Target: Pyridoxamine 5'-phosphate oxidase from a Deltaproteobacteria bacterium.

Target sequence: MGLIEDEHKSFIEEVGLCYVATASSDGEPNVSPKGSIMVLDEDHLAFADIMSPGSRANLEQNQRVAVYVCRPEKFQGFQFKGTAELAQDGPVYDRLAAAIEEKGLKLPPIQNAVTVTVKEIRGLGE
Starting minibinder, the first reference: NVSKEEIEEVYKNAKKSLRKKAKDNPEEYTDDKVKEYLEAIKSIKEAAKKSDKPLQILAKYFNLLQ

Computed backbone of the complex, before any changes:
Amino acid sequence: MGLIEDEHKSFIEEVGLCYVATASSDGEPNVSPKGSIMVLDEDHLAFADIMSPGSRANLEQNQRVAVYVCRPEKFQGFQFKGTAELAQDGPVYDRLAAAIEEKGLKLPPIQNAVTVTVKEIRGLGE
Amino acid sequence: NVSKEEIEEVYKNAKKSLRKKAKDNPEEYTDDKVKEYLEAIKSIKEAAKKSDKPLQILAKYFNLLQ
């Protein structure tokens, strides 16, 4: 039904690192890595903003986002494009915090849970 | 696969990066913030040593040190 299939979910869970591209309202780009990426459901991804001031500033003025995940040693990758919403609490926030806690990590508080509504997925060579 | 020696090297690099950020941005990196980040950096190292997927754990350094 939605765009995110089991193949994408398994891939994201195996790699665990993504790169997030954002832009200001007038188009100034930012790209940075994120180590907390998860699939929420067939239409949504999520990642944590702990100390991502460039990405945060852009997403506050421009919701458009691209998330790239790749495993170069197998020539595999996917770009997920869509729109982002930021939340300082709620069920997505709690899921991201719980995932950190389950790994035994003691990180600073999540400032924003970022939910991406995926509108397009492109694999390598597409 | 990542060896325990490689995990220790990444840990040393993460601490070095934090020290540089604190030197370059002293108003943003208060003593309390540096202490909090040092504890987080150490917790990532300890979790990576116990994980069957240490690279995923080490990726969390990117959430702290951008």

Every structure and every verdict below came from a prediction model's view of the interface, and none was measured in a lab.

The first variant carried I44F. I44 sat on the binder's second helix and made hydrophobic contact with the target's L107, a loop residue. The mutation was expected to reduce affinity sharply, and the reference stayed as it was. No trustworthy placement of F44 came out, so there were no new contacts to read. Phenylalanine is bulkier than isoleucine, and the space beside L107 may not have accommodated it.

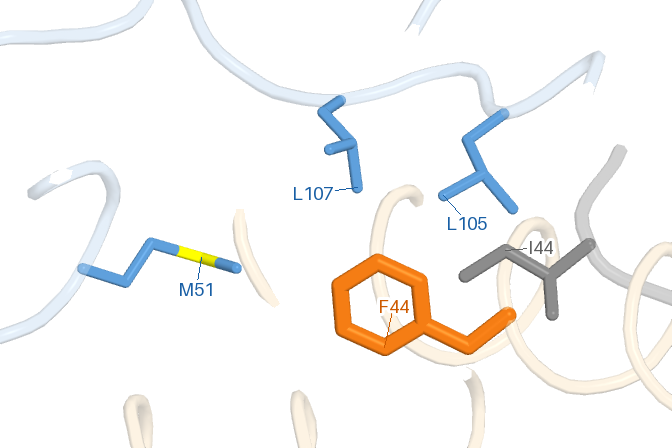
I44F in close-up, with the old side chain gray, the new one orange and the target's M51, L105 and L107 blue. Only one of the repeated predictions is pictured each time, with dashes for its possible hydrogen bonds; the text follows the consensus of the predictions, so the two can differ.

Next came A40L + S43K + Q56D. On helix 2, A40 touched the target's L107, while S43 lay against K106 and hydrogen-bonded to its backbone. On helix 3, Q56 hydrogen-bonded to the backbone of the target's E13 and E14. Predicted affinity hardly moved, so the reference was kept. The binder shifted in the model. L40 reached both L107 and P108, but K43 and D56 held nothing steadily, and the binder's E36, I44 and I57 lost their contacts. In exchange, the binder's K21 bonded to the backbone of the target's M51, N25 met P53, and E28 formed a salt bridge with R56. These gains probably offset the losses.

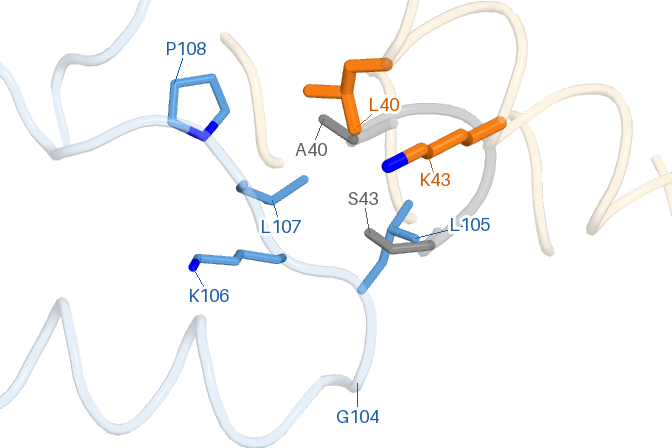
A40L and S43K in close-up, with the target's G104, L105, K106, L107 and P108.

E36I was tried alone. E36, on helix 2, rested against the target's P108. Predicted affinity fell, and the reference did not change. The model gave no dependable pose for I36. Isoleucine is greasy and so is proline, so simple polarity does not account for the result, and the contacts offer no other explanation.

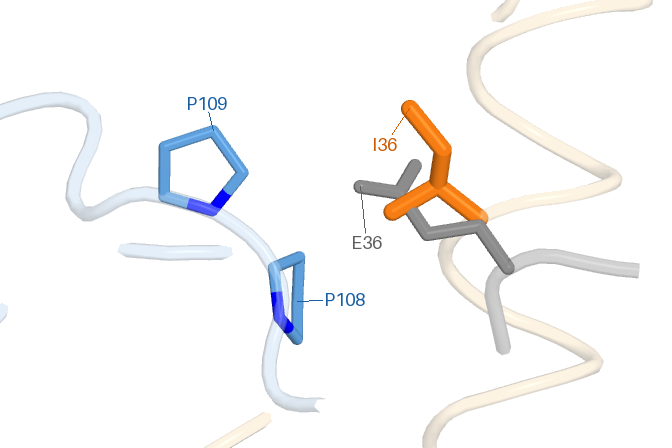
E36I in close-up, with the target's P108 and P109.

The following variant combined Q56E + N63D + Q66I. Q56 held the backbone of the target's E13 and E14. N63, on helix 3, bonded to S36 and to the backbone of G35, and paired backbone to backbone with M51. Q66, at the chain's end, bonded to S32 and to the backbone of P33. Together the mutations were expected to reduce affinity, and the reference stood. No reliable contacts could be listed for any of the three. Isoleucine cannot make the side-chain hydrogen bonds that Q66 made, which may have contributed, but the three effects cannot be separated.

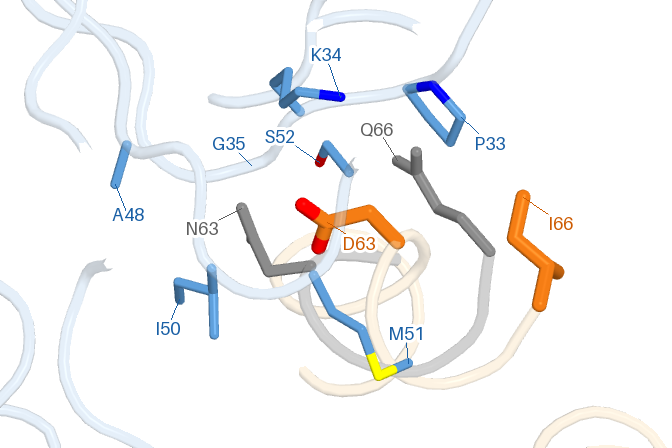
N63D and Q66I in close-up, with the target's P33, K34, G35, A48, I50, M51 and S52.

K33A + Y37Q + Q66S followed. K33 only grazed the target's M51, Y37 lay against P108, and Q66 kept its bonds to S32 and the backbone of P33. The model expected weaker binding, so the reference was retained. The new side chains had no pose worth trusting. Replacing Y37 removed an aromatic ring from beside a proline, a plausible cost, though the blame cannot be assigned among the three.

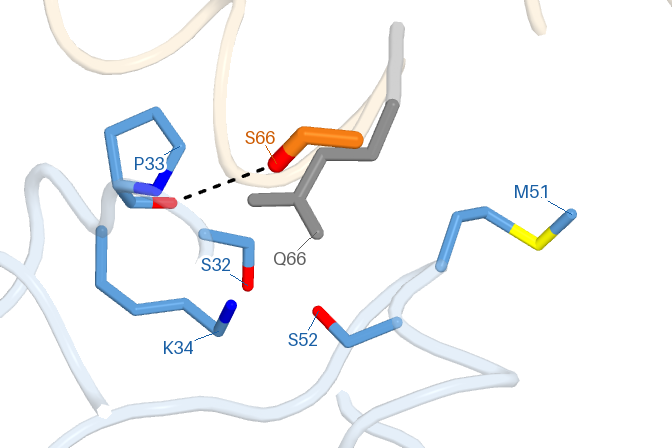
Q66S in close-up, with the target's S32, P33, K34, M51 and S52.

Another variant joined E36W + Q56L + F62Y. E36 touched the target's P108, Q56 bonded to the backbone of E13 and E14, and F62, on helix 3, sat against L17 and P33. Predicted affinity dropped again, leaving the reference in place. The predicted pose was too uncertain to show what replaced those contacts. Leucine cannot form the hydrogen bonds Q56 made, which may be part of the answer, but no single mutation was isolated.

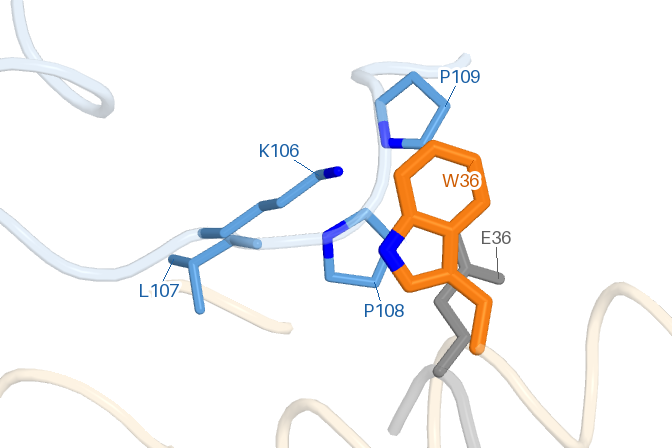
E36W in close-up, with the target's K106, L107, P108 and P109.

K53I changed a loop residue that had no steady contact with the target. The mutation was expected to enhance affinity, and the variant with I53 became the reference. I53 did not touch the target either. Instead, the whole binder moved: its K21 now lay against the target's M51 and P53 and bonded to the backbone of M51, while S43 lost its packing on K106 and Q56 lost its bonds to E13 and E14. Any benefit presumably came through this shift, since I53 itself made no contact.

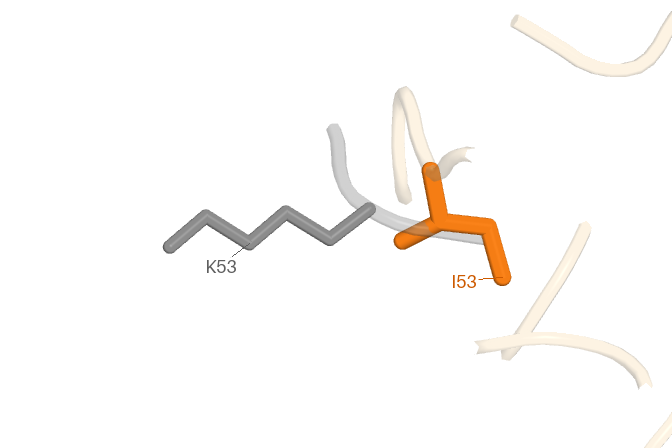
K53I in close-up, the old binder laid onto the new pose, with no target residue near enough to be drawn.

On this new reference, Q66E was tested. In the shifted pose, Q66 touched the target's P33 and held on mainly through its own backbone, which bonded to K34 and S52 and paired with the backbone of I50, M51 and S52. Predicted affinity fell steeply, and the reference was unchanged. E66 had no confidently predicted position. The mutation added a negative charge, but the contacts do not show why that should have cost so much here.

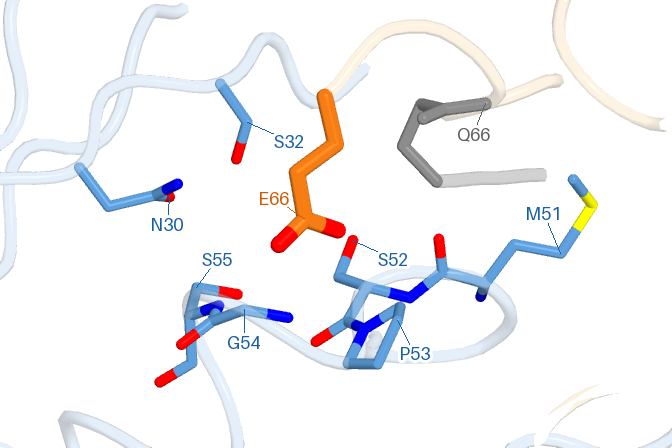
Q66E in close-up, the variant laid onto the earlier design's pose, with the target's N30, S32, M51, S52, P53, G54 and S55.

T30S + K60Y + N63D came next. T30, in a loop, touched nothing on the target. K60, on helix 3, lay against G16 and G35 and bonded to the backbone of G35. N63 touched L17 and P33, and its backbone paired with that of G35. Predicted affinity rose, and all three mutations were carried forward. The pose shifted again. Y60 now covered the target's G35, S36, I100, K103 and L105. D63 bonded to S36 and to the backbone of G35 and S36, and paired with the backbone of M51. The binder's K21 let go of the target, while S43, Q56 and I57 regained contacts. The broad aromatic surface of Y60 and the hydrogen bonds of D63 are likely contributors, but their shares are unknown.

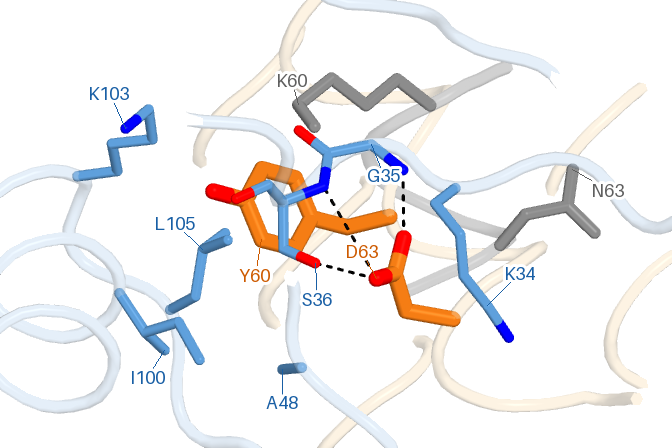
N63D and K60Y in close-up, the old binder laid onto the new pose, with the target's K34, G35, S36, A48, I100, K103 and L105.

E36V returned to helix 2, where E36 still rested on the target's P108. Predicted affinity was essentially level, so the reference was kept. V36 made only a faint contact with P108. Valine is smaller than glutamate, which may explain the thinner contact, and that contact seemed to matter little.

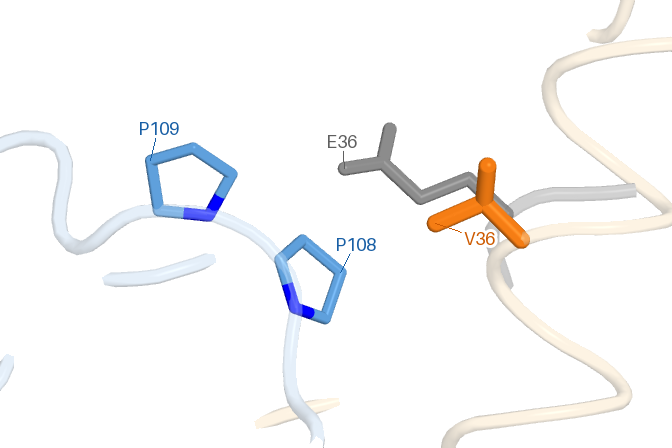
E36V in close-up, with the target's P108 and P109.

Y29A + E36M + Q66K were made together. Y29, in a loop, lightly brushed the target's M51, and E36 touched P108. Q66 now lay against M51 and S52 and bonded to the backbone of P33. The variant was expected to reduce affinity severely, and the reference held. None of the replacements had a credible pose. K66 would have put a positive charge near the target's own K34, a possible source of repulsion, though the other two mutations may share the blame.

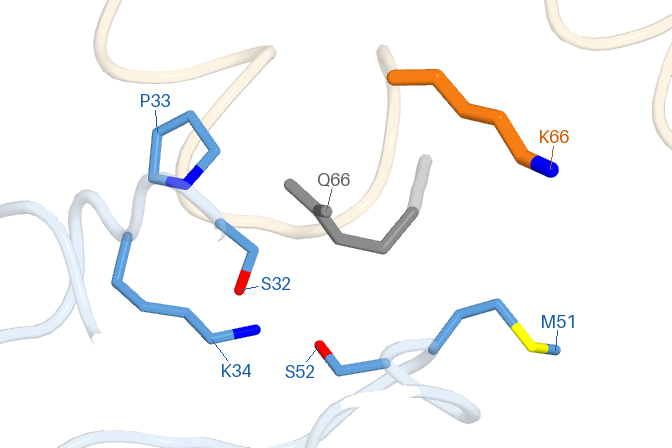
Q66K in close-up, the variant laid onto the earlier design's pose, with the target's S32, P33, K34, M51 and S52.

Q66E was tried again, now with S30, Y60 and D63 present. Q66 had the same contacts with the target's P33, M51 and S52 as in the previous variant's starting point. This time the mutation was expected to enhance affinity, and E66 joined the reference. It formed a salt bridge with the target's K34, hydrogen bonds to N30, S52 and S55, and further bonds to the backbone of G54 and S55. Opposite charges meeting at K34 offer a natural reason. The earlier failure of the same mutation suggests that the surrounding pose decides whether glutamate can be used.

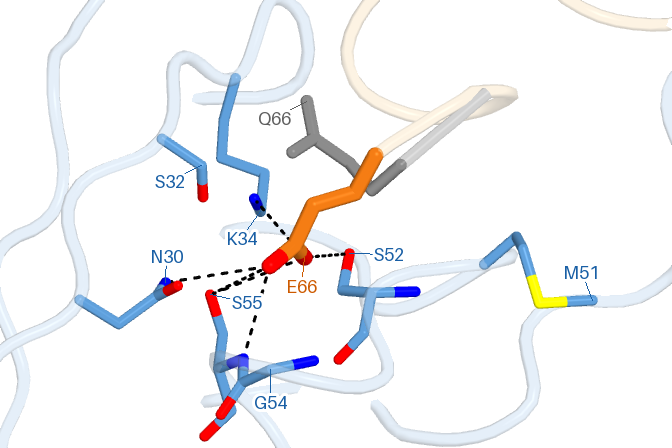
Q66E in close-up, with the target's N30, S32, K34, M51, S52, G54 and S55.

N13I + Y29F + I41F followed. N13, on helix 1, and I41, on helix 2, had no steady contact with the target, and Y29 only grazed M51. Predicted affinity stayed about where it was, and the reference was not replaced. None of the three new side chains touched the target steadily. Small gains by the binder's Y60, L64 and E66 came alongside small losses at A40, Q56 and D63, consistent with an even result.

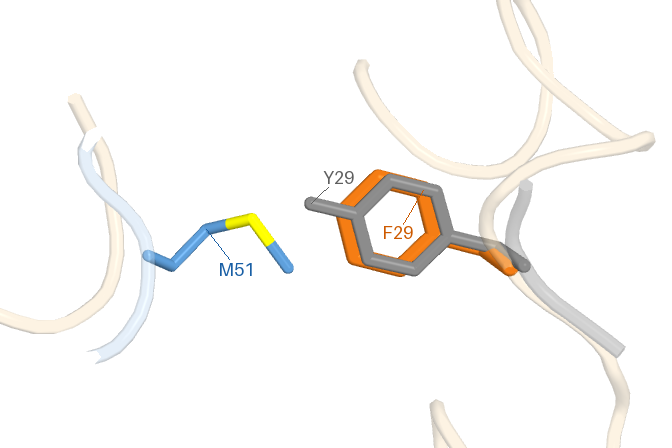
Y29F in close-up, with the target's M51.

E66L removed the glutamate that bridged to the target's K34 and bonded to N30, S52, S55 and nearby backbone. Predicted affinity collapsed, and the reference kept E66. L66 could not be placed with confidence. Leucine has neither the charge nor the hydrogen-bonding groups of glutamate, which probably accounts for much of the loss.

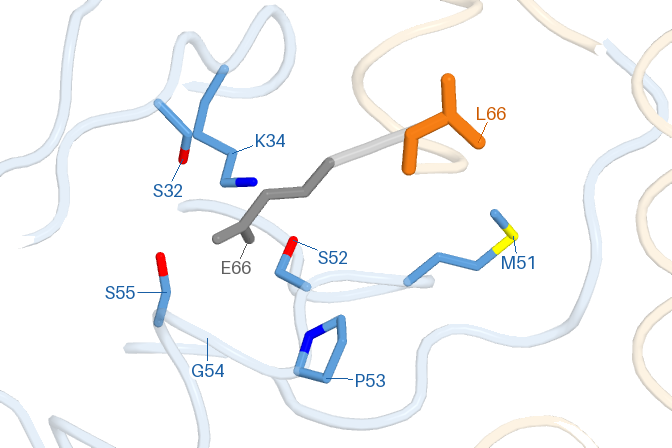
E66L in close-up, with the target's S32, K34, M51, S52, P53, G54 and S55.

Y60S + F62M + D63A altered three helix 3 residues. Y60 covered the target's G35, S36, I100, K103 and L105; F62 sat against L17 and P33; D63 bonded to S36 and to the backbone of G35 and S36. The variant was expected to reduce affinity drastically, so the reference stayed. The binder shifted. S60 touched only G16 and L17, M62 had no steady contact, and A63 kept one backbone pairing, with G35. Losing two aromatic rings and a charged, hydrogen-bonding side chain fits the fall, although their separate costs are unknown.

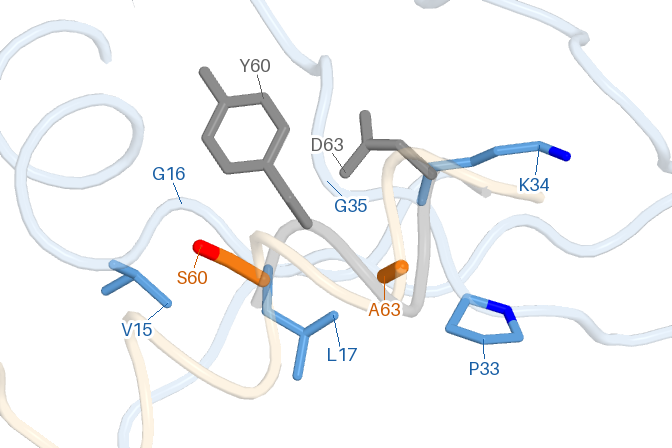
D63A and Y60S in close-up, the old binder laid onto the new pose, with the target's V15, G16, L17, P33, K34 and G35.

I44S revisited the residue resting on the target's L107. Predicted affinity plunged, and I44 was kept. The model offered no firm position for S44. Serine is small and polar, a poor substitute for isoleucine against a leucine.

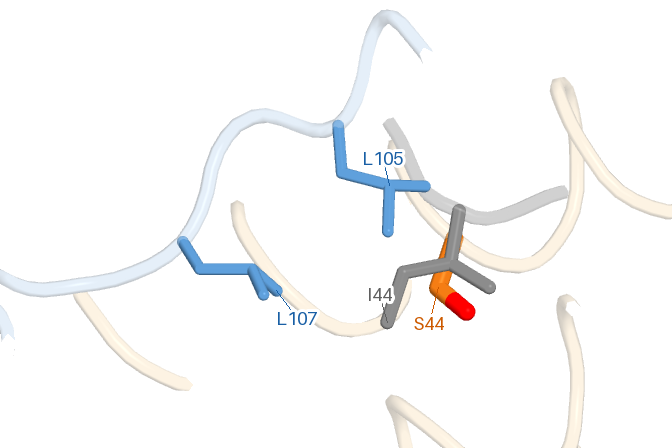
I44S in close-up, with the target's L105 and L107.

D32E changed a helix 2 residue with no steady contact. There was no real change in predicted affinity, and the reference remained. E32 did not touch the target either. The charge was preserved and the site lay off the interface, so a flat result is unsurprising.

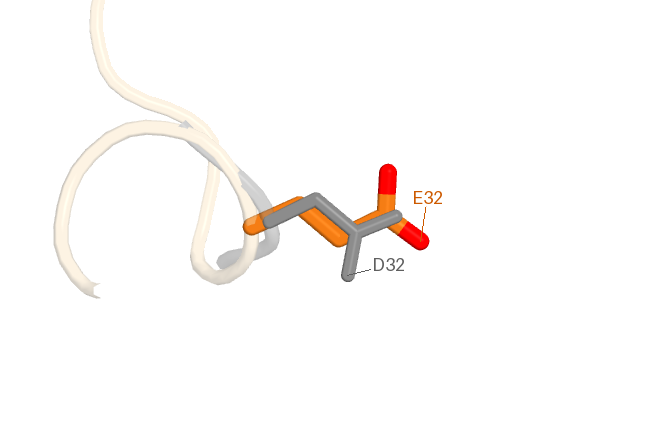
D32E in close-up, with no target residue near enough to be drawn.

K4E reversed a charge on helix 1, again at a residue without steady target contact. Predicted affinity was practically unaltered, and the reference was left alone. E4 made no contact, and the only difference listed was the loss of Q56's touch on the target's V15. Distance from the interface probably explains the indifference.

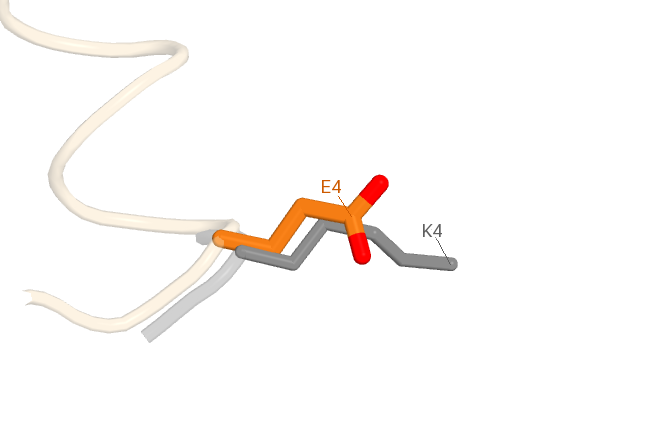
K4E in close-up, with no target residue near enough to be drawn.

The overall best was therefore the reference carrying T30S + K53I + K60Y + N63D + Q66E, with predicted affinity far above that of the starting design.

Final sequence: NVSKEEIEEVYKNAKKSLRKKAKDNPEEYSDDKVKEYLEAIKSIKEAAKKSDIPLQILAYYFDLLE

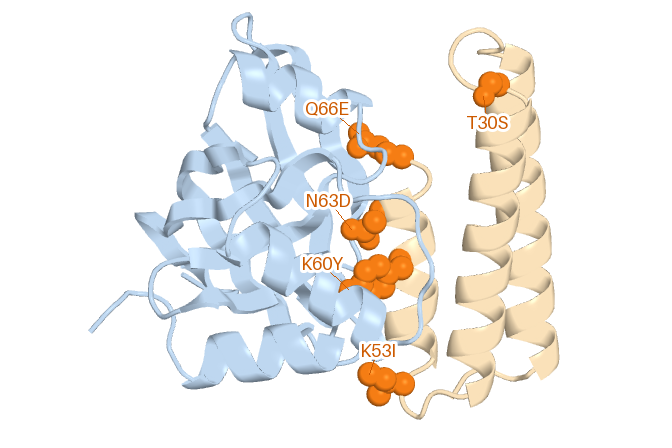
The whole final complex, with the target pale blue, the binder pale orange and the side chains that differ from the start shown as orange spheres.

Taken together, the predictions favor a binder that meets this target with helices 2 and 3 and the chain's end. At position 44, facing the target's L107, they favor isoleucine: both a larger aromatic and a small polar residue, each tried alone, did badly. At position 60 they favor a broad aromatic over G35, S36, I100, K103 and L105, and at 63 an aspartate bonding around G35 and S36. Those two arrived together and were removed together, so their individual worth is open, and aspartate at 63 also appeared in an earlier combination that failed. F62, against L17 and P33, is best kept, though it was changed only in company.

At position 66 the predictions favor glutamate near the target's K34, but only once the neighboring pose suits it. Leucine there was sharply unfavorable, and isoleucine, serine and lysine appeared only in combinations that lost. Position 36, beside P108, tolerated valine but not isoleucine, so hydrophobicity alone is a poor guide, and glutamate remains the safer choice. Y37 also seems worth keeping, on the weaker evidence of one mixed variant. Changes at 40, 43 and 56 were neutral as a set, which argues against treating any exact contact there as indispensable. Away from the interface, positions 4 and 32 accepted change freely, yet K53I showed that a residue touching nothing can still matter, perhaps by changing how the binder sits.